Fitting a nanobody to a fungal ferroxidase

The target is a ferroxidase from the Agaricomycotina group of fungi, or possibly one domain of it. The site centers on a stretch of strands and loops, with a hydrophobic patch flanked by charged and polar side chains.

The target's sequence: MNPSPLSAEDYHKLSDRAMDNILESLEEAIDAGVGRNAEEGWESGVLTLSCGPHGTYVLNKQPPNQQIWLSSPLSGPKRYDYSLGVWFYTRDGSTLKQLMEAELAELAGESVGVWVERR

The starting nanobody: QVQLVEYGGGSVQAGGYLRLSCVASGSLDSFIVTGWYRQAPGKERELVASIISRGNINYADSVKGRFTISRDNAKNTVYLQMNSLKPEDTAVYYCAAVPRSNVKEIYWGQGTQVTVSS

The two are predicted to dock like this:
Amino acid sequence: MNPSPLSAEDYHKLSDRAMDNILESLEEAIDAGVGRNAEEGWESGVLTLSCGPHGTYVLNKQPPNQQIWLSSPLSGPKRYDYSLGVWFYTRDGSTLKQLMEAELAELAGESVGVWVERR
Amino acid sequence: QVQLVEYGGGSVQAGGYLRLSCVASGSLDSFIVTGWYRQAPGKERELVASIISRGNINYADSVKGRFTISRDNAKNTVYLQMNSLKPEDTAVYYCAAVPRSNVKEIYWGQGTQVTVSS
């Protein structure tokens, strides 16, 4: 049984879910007062998180590659692929959830929960 | 080229246990993500558990606390320990693996039947 590529419909369903979950996680954290001077934004499929002097995170869908692209002010650009229930970075096997939680915790000085694949 | 073969399926009464094995014909290090899916009659194939090469593990909500995925790189084997089995766990269980060389591919095993009777 050979694998099939992810359909365009499934890619959009999964990537939209991930982007929505991340956005909601950031909104909840900011509403709870986590990360002074942080501000999230959403426009035309691009999610931003301004972290003041630390810089800005940018996440966006990349449908031609069926990826989610991240630009981190701390760790640079990463391209995430989806399979078997997870958005992962092929180079080192880390997940989008792991990166977001680890880096945001470093910047905020406290744990920040980030929902990605599911709430 | 790479083959995945499942072992350990069978019939058991509710509350019982089974351990599935998925043996790869090549090194597990060639896969970035491995896991188990299941498909019950009349239902779509669903993810049960996955393990990424650096040890991050995901479970479906319906199996959390009852099932455990693990891998043994020396034996090129991925395991699914299934405890406290329920009739709802009845399905064909498939091993799946994602090669590092092309993460758009998923290699599938042939499947092994698990039947849990009341």

Residues are numbered sequentially along each chain, not by an antibody scheme. Nothing here is tested at the bench: structures and binding outcomes alike are computed.

At the start, the nanobody gathers around the target's Leu84, Val86 and Phe88, using its framework and its three binding loops, CDR1 to CDR3. Each round swaps nanobody residues in the template, the best design so far, and is compared with it.

True or false: Ile52→Thr changes predicted binding very little? False; it improves. In CDR2, isoleucine rests against the target's Phe88 and Gly93, whereas threonine hydrogen-bonds to the Gly93 backbone. A small polar side chain seems to suit this loop, even though a few contacts elsewhere are lost. Thr52 joins the template.

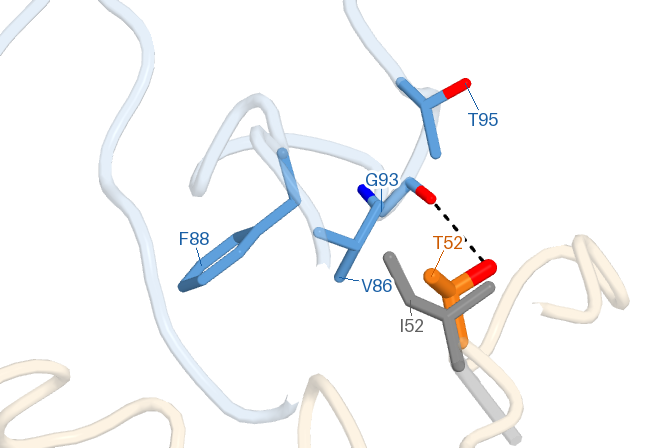
Ile52→Thr near the target's Phe88 and Gly93, with the old side chain gray, the new one orange and target residues blue. Only one of the repeated predictions is pictured each time, with dashes for its possible hydrogen bonds; the description keeps to bonds found in a majority of the models.

Is the variant with Ser50→Glu, Ser53→Asn and Arg100→Gln a stronger or weaker predicted binder? Far weaker, with no reliable pose. Ser50 in CDR2 nestles against the target's Leu84 and hydrogen-bonds to its backbone, while the other two only graze the site. A charge beside that leucine is a plausible culprit, though the three swaps cannot be separated.

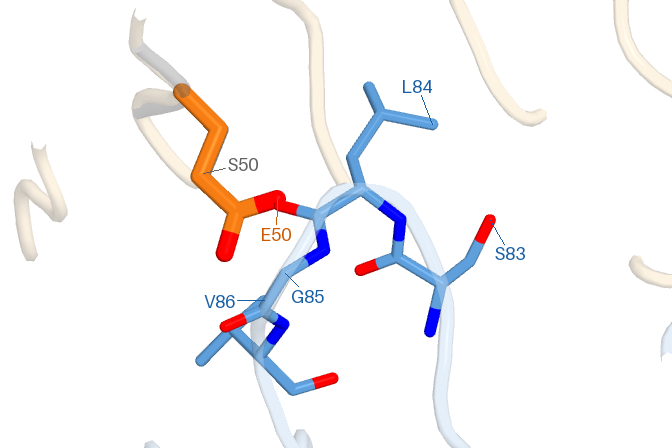
Ser50→Glu laid onto the earlier pose, beside the target's Leu84 and Gly85.

Is modelled binding worse or better with Ile32→Val? Better. This CDR1 residue keeps its contact with the target's Phe88 and trades Gly93 for Thr90. The nanobody's Arg100 gains hydrogen bonds to the backbone of Thr90 and Arg91, so losing a methyl group may let the surfaces settle closer. Val32 is carried forward.

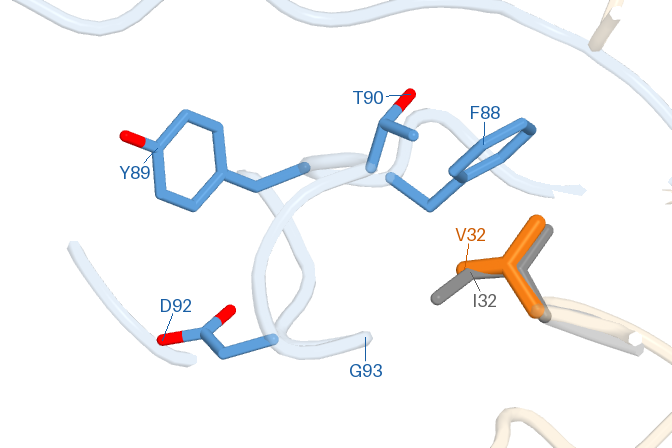
Ile32→Val by the target's Phe88, Thr90 and Gly93.

True or false: Asn56→Arg leaves predicted binding much as it is? False; it deteriorates sharply. The CDR2 asparagine lies against the target's Thr95 and hydrogen-bonds to Gln98. Arginine touches both but loses the bond, and its long, charged side chain may be hard to accommodate here.

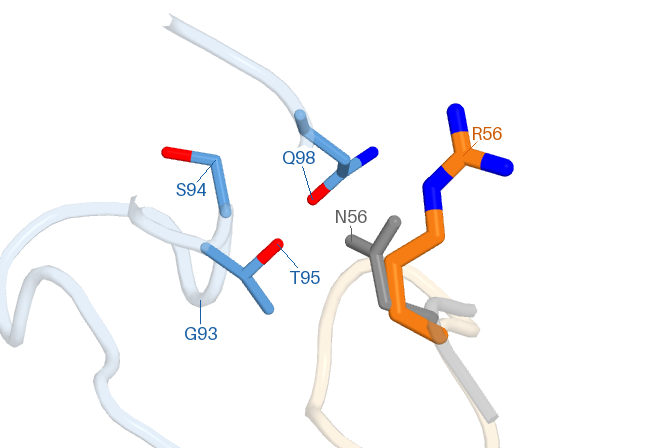
Asn56→Arg next to the target's Thr95 and Gln98.

Does Val98→Leu make a stronger or weaker binder in the model? A much weaker one. Valine in CDR3 sits against the target's Ser83 and Leu84. Leucine keeps Ser83 but exchanges Leu84 for Phe88, and the nanobody's Val33 loses touch with Val86. Both side chains are hydrophobic, so shape is the likely problem.

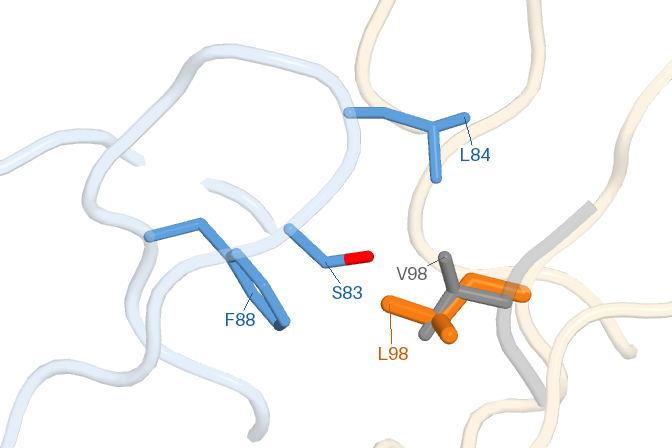
Val98→Leu among the target's Ser83, Leu84 and Phe88.

Is predicted binding worse or better with Ser53→Gly? Far worse. The CDR2 serine only brushes the target's Asp92 and Gly93. Glycine makes no lasting contact, and neighboring Thr52 stops packing against Gly93. Such small changes hardly explain the drop, though glycine may loosen the loop.

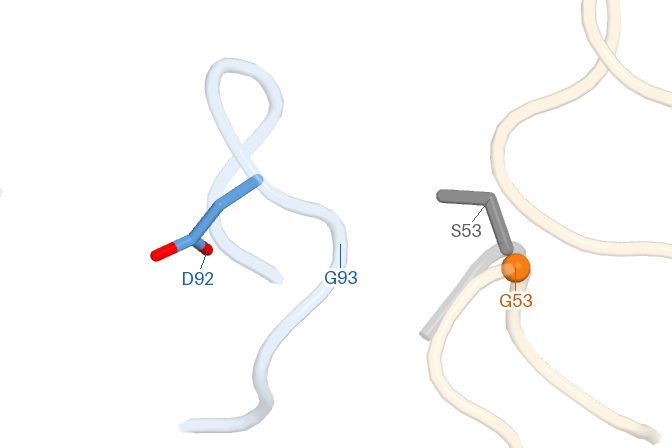
Ser53→Gly near the target's Asp92 and Gly93.

True or false: Arg54→Val, Asn56→Thr and Ile106→Leu together barely alter computed binding? False; it falls steeply. Thr56 preserves the contacts with the target's Thr95 and Gln98, and Leu106 in CDR3 still meets Leu84. Valine, however, gives up the CDR2 arginine's salt bridge to Asp92 and its close fit along that loop. This is the likeliest cost, though it is not isolated.

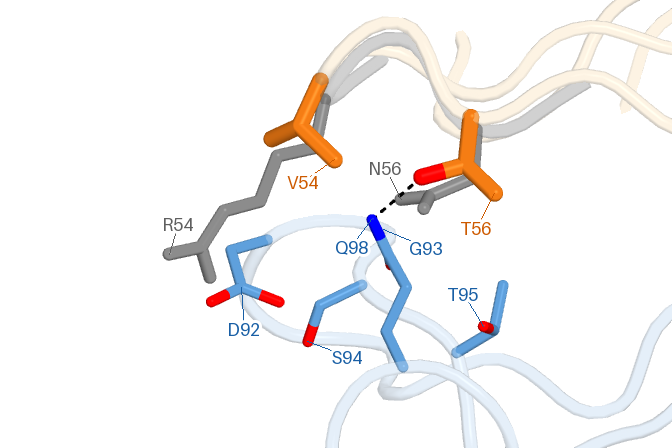
Arg54→Val and Asn56→Thr along the target's Asp92, Thr95 and Gln98.

Is the Ala96→Gly variant predicted to be stronger or weaker? Weaker. At the base of CDR3, both residues merely skim the target's Leu84, so the contacts offer little explanation. Alanine's methyl group may help steady the surface around that leucine.

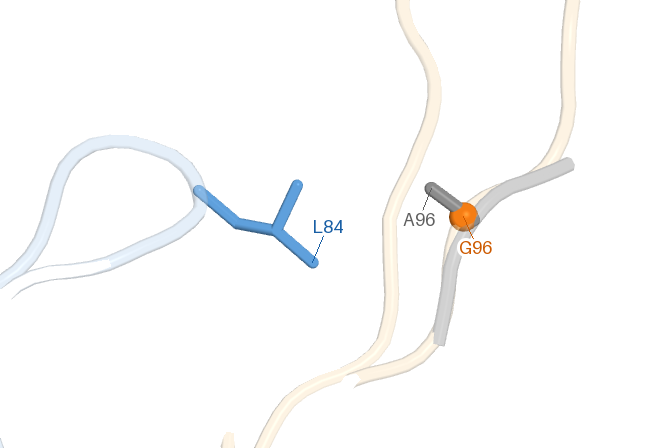
Ala96→Gly beside the target's Leu84.

Is modelled binding worse or better with Thr34→Asp, Ser50→Val and Val98→Leu? Far worse, and no convincing pose emerges. All three positions border the target's Leu84, Thr34 in CDR1 only lightly. Leu98 is already costly alone; adding a charge and removing Ser50's hydroxyl may compound the damage.

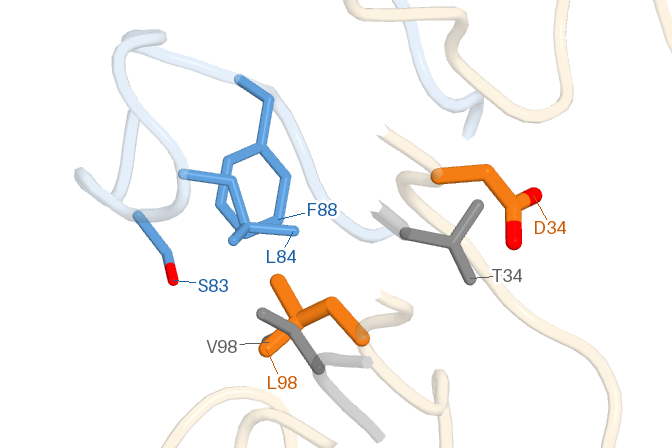
Val98→Leu and Thr34→Asp around the target's Ser83, Leu84 and Phe88.

True or false: Thr52→Arg has little effect on predicted binding? False; it deteriorates badly, leaving no dependable pose. Threonine fits against the target's Gly93 and bonds to its backbone. Arginine is probably too long to do the same in that space.

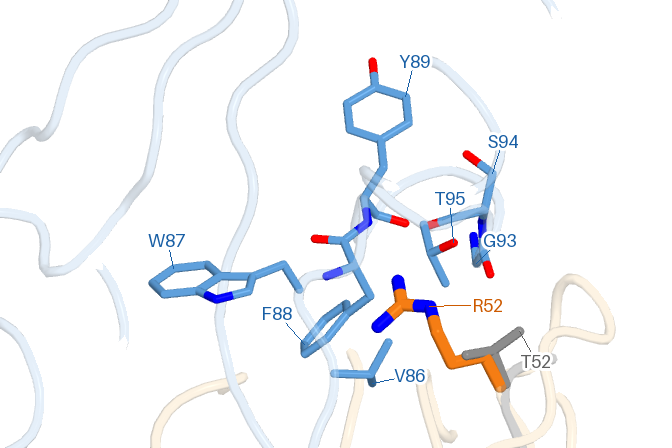
Thr52→Arg laid onto the earlier pose, near the target's Val86, Phe88 and Gly93.

Do Thr34→Tyr, Gly35→Asn and Tyr59→Met give a stronger or weaker predicted binder? A far weaker one, which the model cannot place with confidence. Tyr59 in CDR2 bonds to the target's Arg118 through its backbone, which methionine could also do. Suspicion therefore falls on the added bulk at the two CDR1 positions, at the fringe of the target's Leu84.

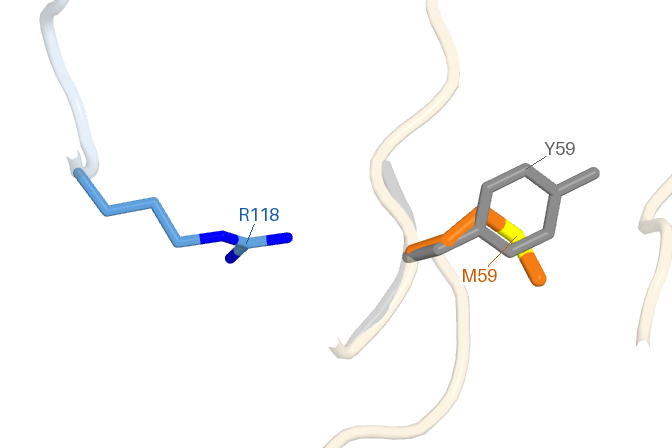
Tyr59→Met laid onto the earlier pose, beside the target's Arg118.

Is computed binding worse or better with Arg54→Lys? Neither; it is about the same. Lysine keeps the salt bridge to the target's Asp92 and still lies along Gly93 and Ser94. Either long, positive side chain appears to serve, and the template retains arginine.

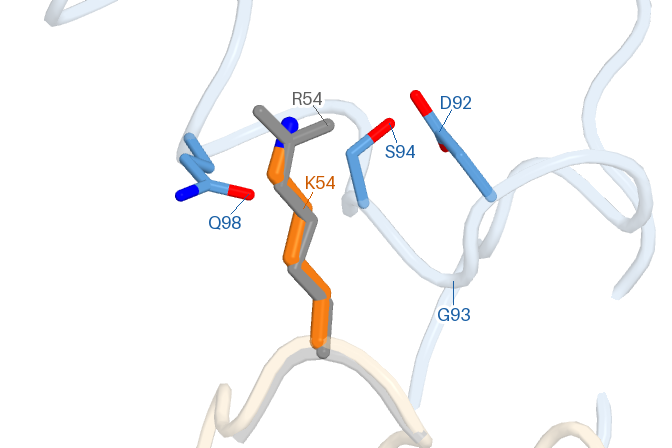
Arg54→Lys by the target's Asp92, Gly93 and Ser94.

True or false: Val32→Leu, Ser50→Leu and Lys104→Asp make little difference to predicted binding? False; it drops heavily, with no trustworthy pose. The leucines add bulk against the target's Phe88 and Leu84. In CDR3, Lys104 bonds to the target's Asn65 backbone and pairs with Asp81, which aspartate would be expected to repel. Any of these could contribute.

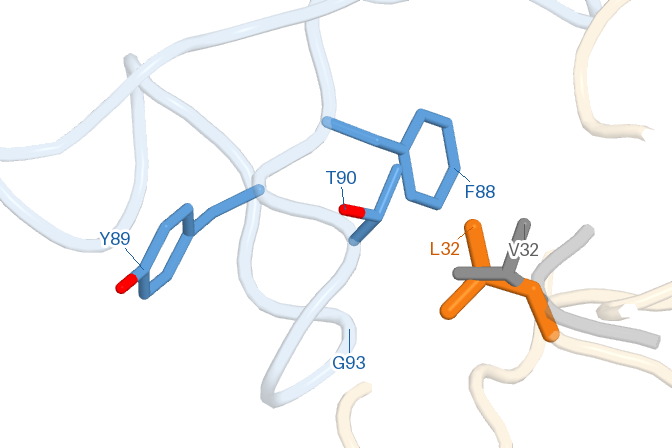
Val32→Leu near the target's Phe88 and Thr90.

Is the variant with Asn56→His, Tyr59→Trp and Lys104→Asn stronger or weaker in the model? Weaker. Trp59 keeps the backbone bond to the target's Arg118, but His56 loses the hydrogen bond to Gln98. Asn104 leaves Asn65 and Asp81 and touches Pro5 instead. The lost polar contacts may share the blame.

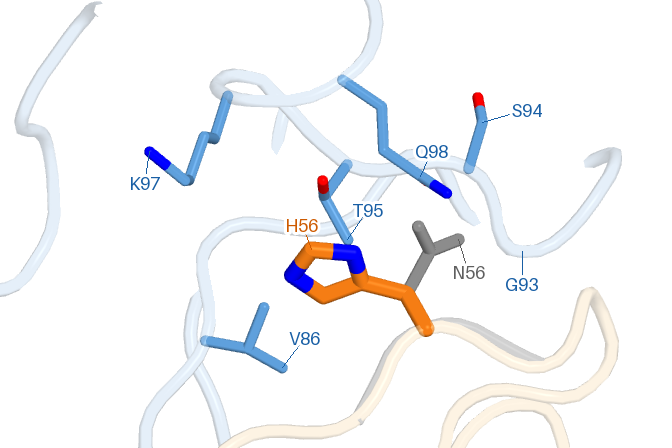
Asn56→His beside the target's Thr95 and Gln98.

Is predicted binding worse or better with Thr52→Met, Asn58→Leu and Ala96→Ile? Far worse, and the pose becomes uncertain. These swaps remove the side chains that hydrogen-bond to the target's Gly93 (Thr52) and to Gly85 and Arg118 (Asn58, also in CDR2), and add bulk near Leu84. Their separate costs are unknown.

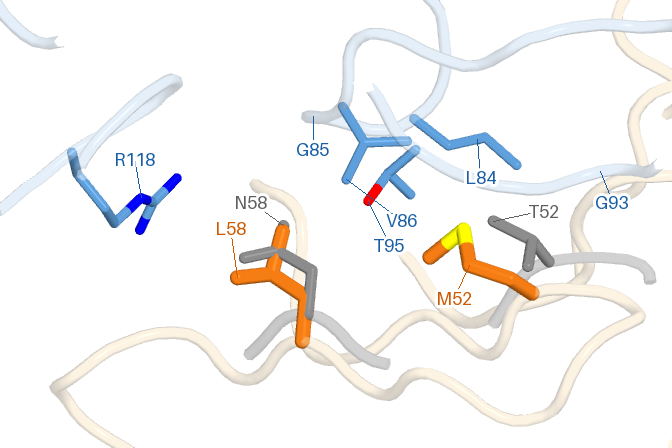
Thr52→Met and Asn58→Leu near the target's Gly85, Gly93 and Arg118.

True or false: Thr52→Gln, Asn56→His and Ile106→Ser hardly change modelled binding? False; it declines greatly, and the nanobody shifts. Gln52 leaves the target's Gly93 for Val86, His56 only grazes Lys97, and Ser106 abandons Leu84 for Met1 and Pro3. The nanobody's Glu44 also ends up near the like-charged Asp10 of the target. The new contacts apparently cannot replace the old anchors.

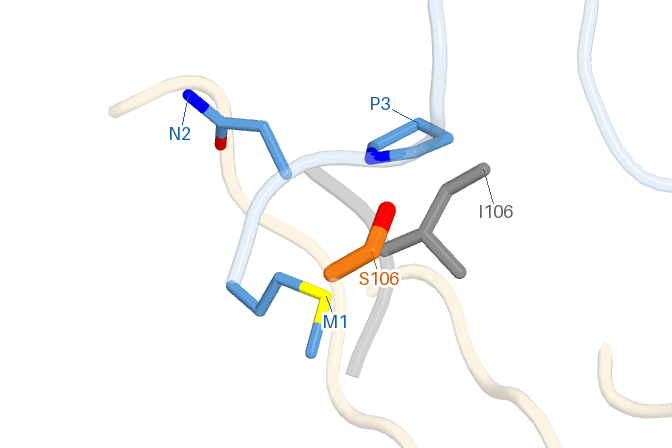
Ile106→Ser by the target's Met1, Asn2 and Pro3, with the old binder laid onto the new pose.

Do Asn56→Gly, Asn58→Val and Tyr59→Glu make a stronger or weaker predicted binder? A stronger one. Gly56 all but lets go of the target's Thr95 and Gln98. Val58 trades hydrogen bonds for packing against Gly85, Val86 and Glu117, and Glu59 keeps the backbone bond to Arg118. The nanobody's Thr52 now leans on Val86, and Arg54 gains a backbone bond to Gln98. CDR2 may be seating more snugly, but no single swap can claim the credit. All three enter the template.

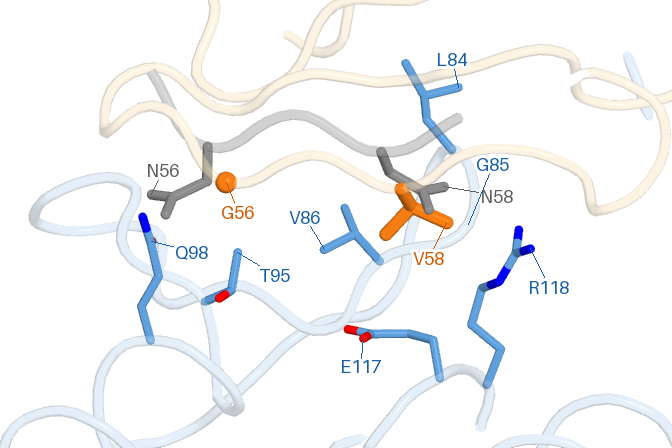
Asn58→Val and Asn56→Gly near the target's Gly85, Val86, Gln98 and Glu117.

Is computed binding worse or better with Val33→Pro, Thr52→Ile and Ala96→Trp? Far worse, with no credible pose. Val33 in CDR1 spans the target's Leu84, Val86 and Phe88, and proline could distort it. Isoleucine undoes the earlier gain of a hydroxyl beside Gly93, while tryptophan probably crowds Leu84.

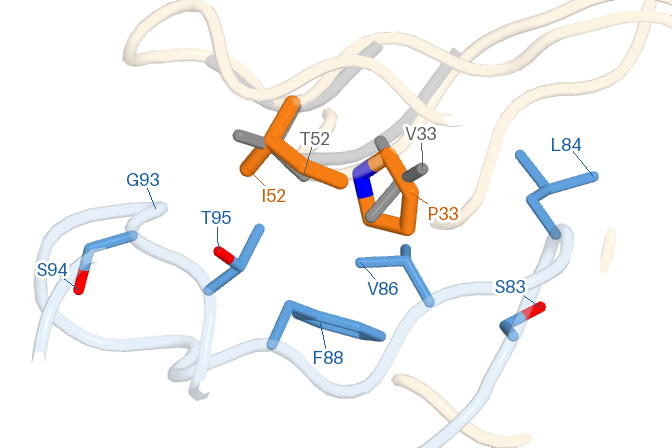
Thr52→Ile and Val33→Pro near the target's Leu84, Val86, Phe88 and Gly93.

True or false: Thr34→Val changes predicted binding very little? True. The two side chains are similar in shape, and each only brushes the target's Leu84, so the hydroxyl seems dispensable. The template keeps threonine.

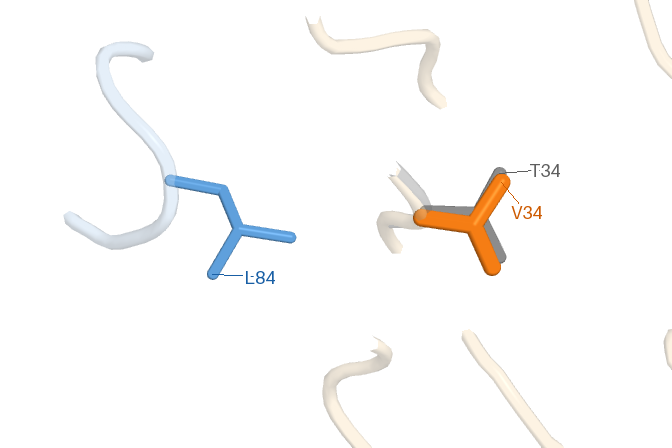
Thr34→Val beside the target's Leu84.

The best design overall carries Ile32→Val, Ile52→Thr, Asn56→Gly, Asn58→Val and Tyr59→Glu. It is predicted to bind far better than the starting nanobody, with a confidently modelled interface.

Its sequence: QVQLVEYGGGSVQAGGYLRLSCVASGSLDSFVVTGWYRQAPGKERELVASITSRGGIVEADSVKGRFTISRDNAKNTVYLQMNSLKPEDTAVYYCAAVPRSNVKEIYWGQGTQVTVSS

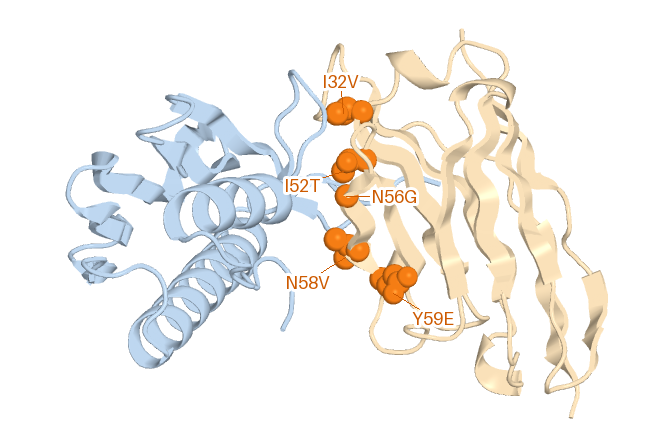
The final complex, with the target pale blue, the nanobody pale orange and side chains that differ from the start as orange spheres.

The predictions favor a close, uncrowded fit around the target's Leu84, Val86 and Phe88. The nanobody's Val33, Tyr37, Leu47, Ala96, Val98 and Ile106 supply a hydrophobic lining for Leu84, with Ser50 bonding to its backbone. Valines at 32 and 103 cover Phe88 and Thr90.

Along the target's neighboring loop, the model prefers a small hydrogen-bonding threonine at nanobody position 52 for Gly93, serine over glycine at 53, and arginine or lysine at 54 for Asp92. Arg100 and Lys104 add bonds to the target's backbone. Gly56, Val58 and Glu59 are favored as a set.

The clearest things to avoid, by these predictions, are arginine at 52 or 56, leucine at 98, and glycine at 53 or 96. Bulk or negative charge near the target's Leu84, and loss of the positive charge at 54 or 104, also look unfavorable, though that evidence comes mostly from combined swaps.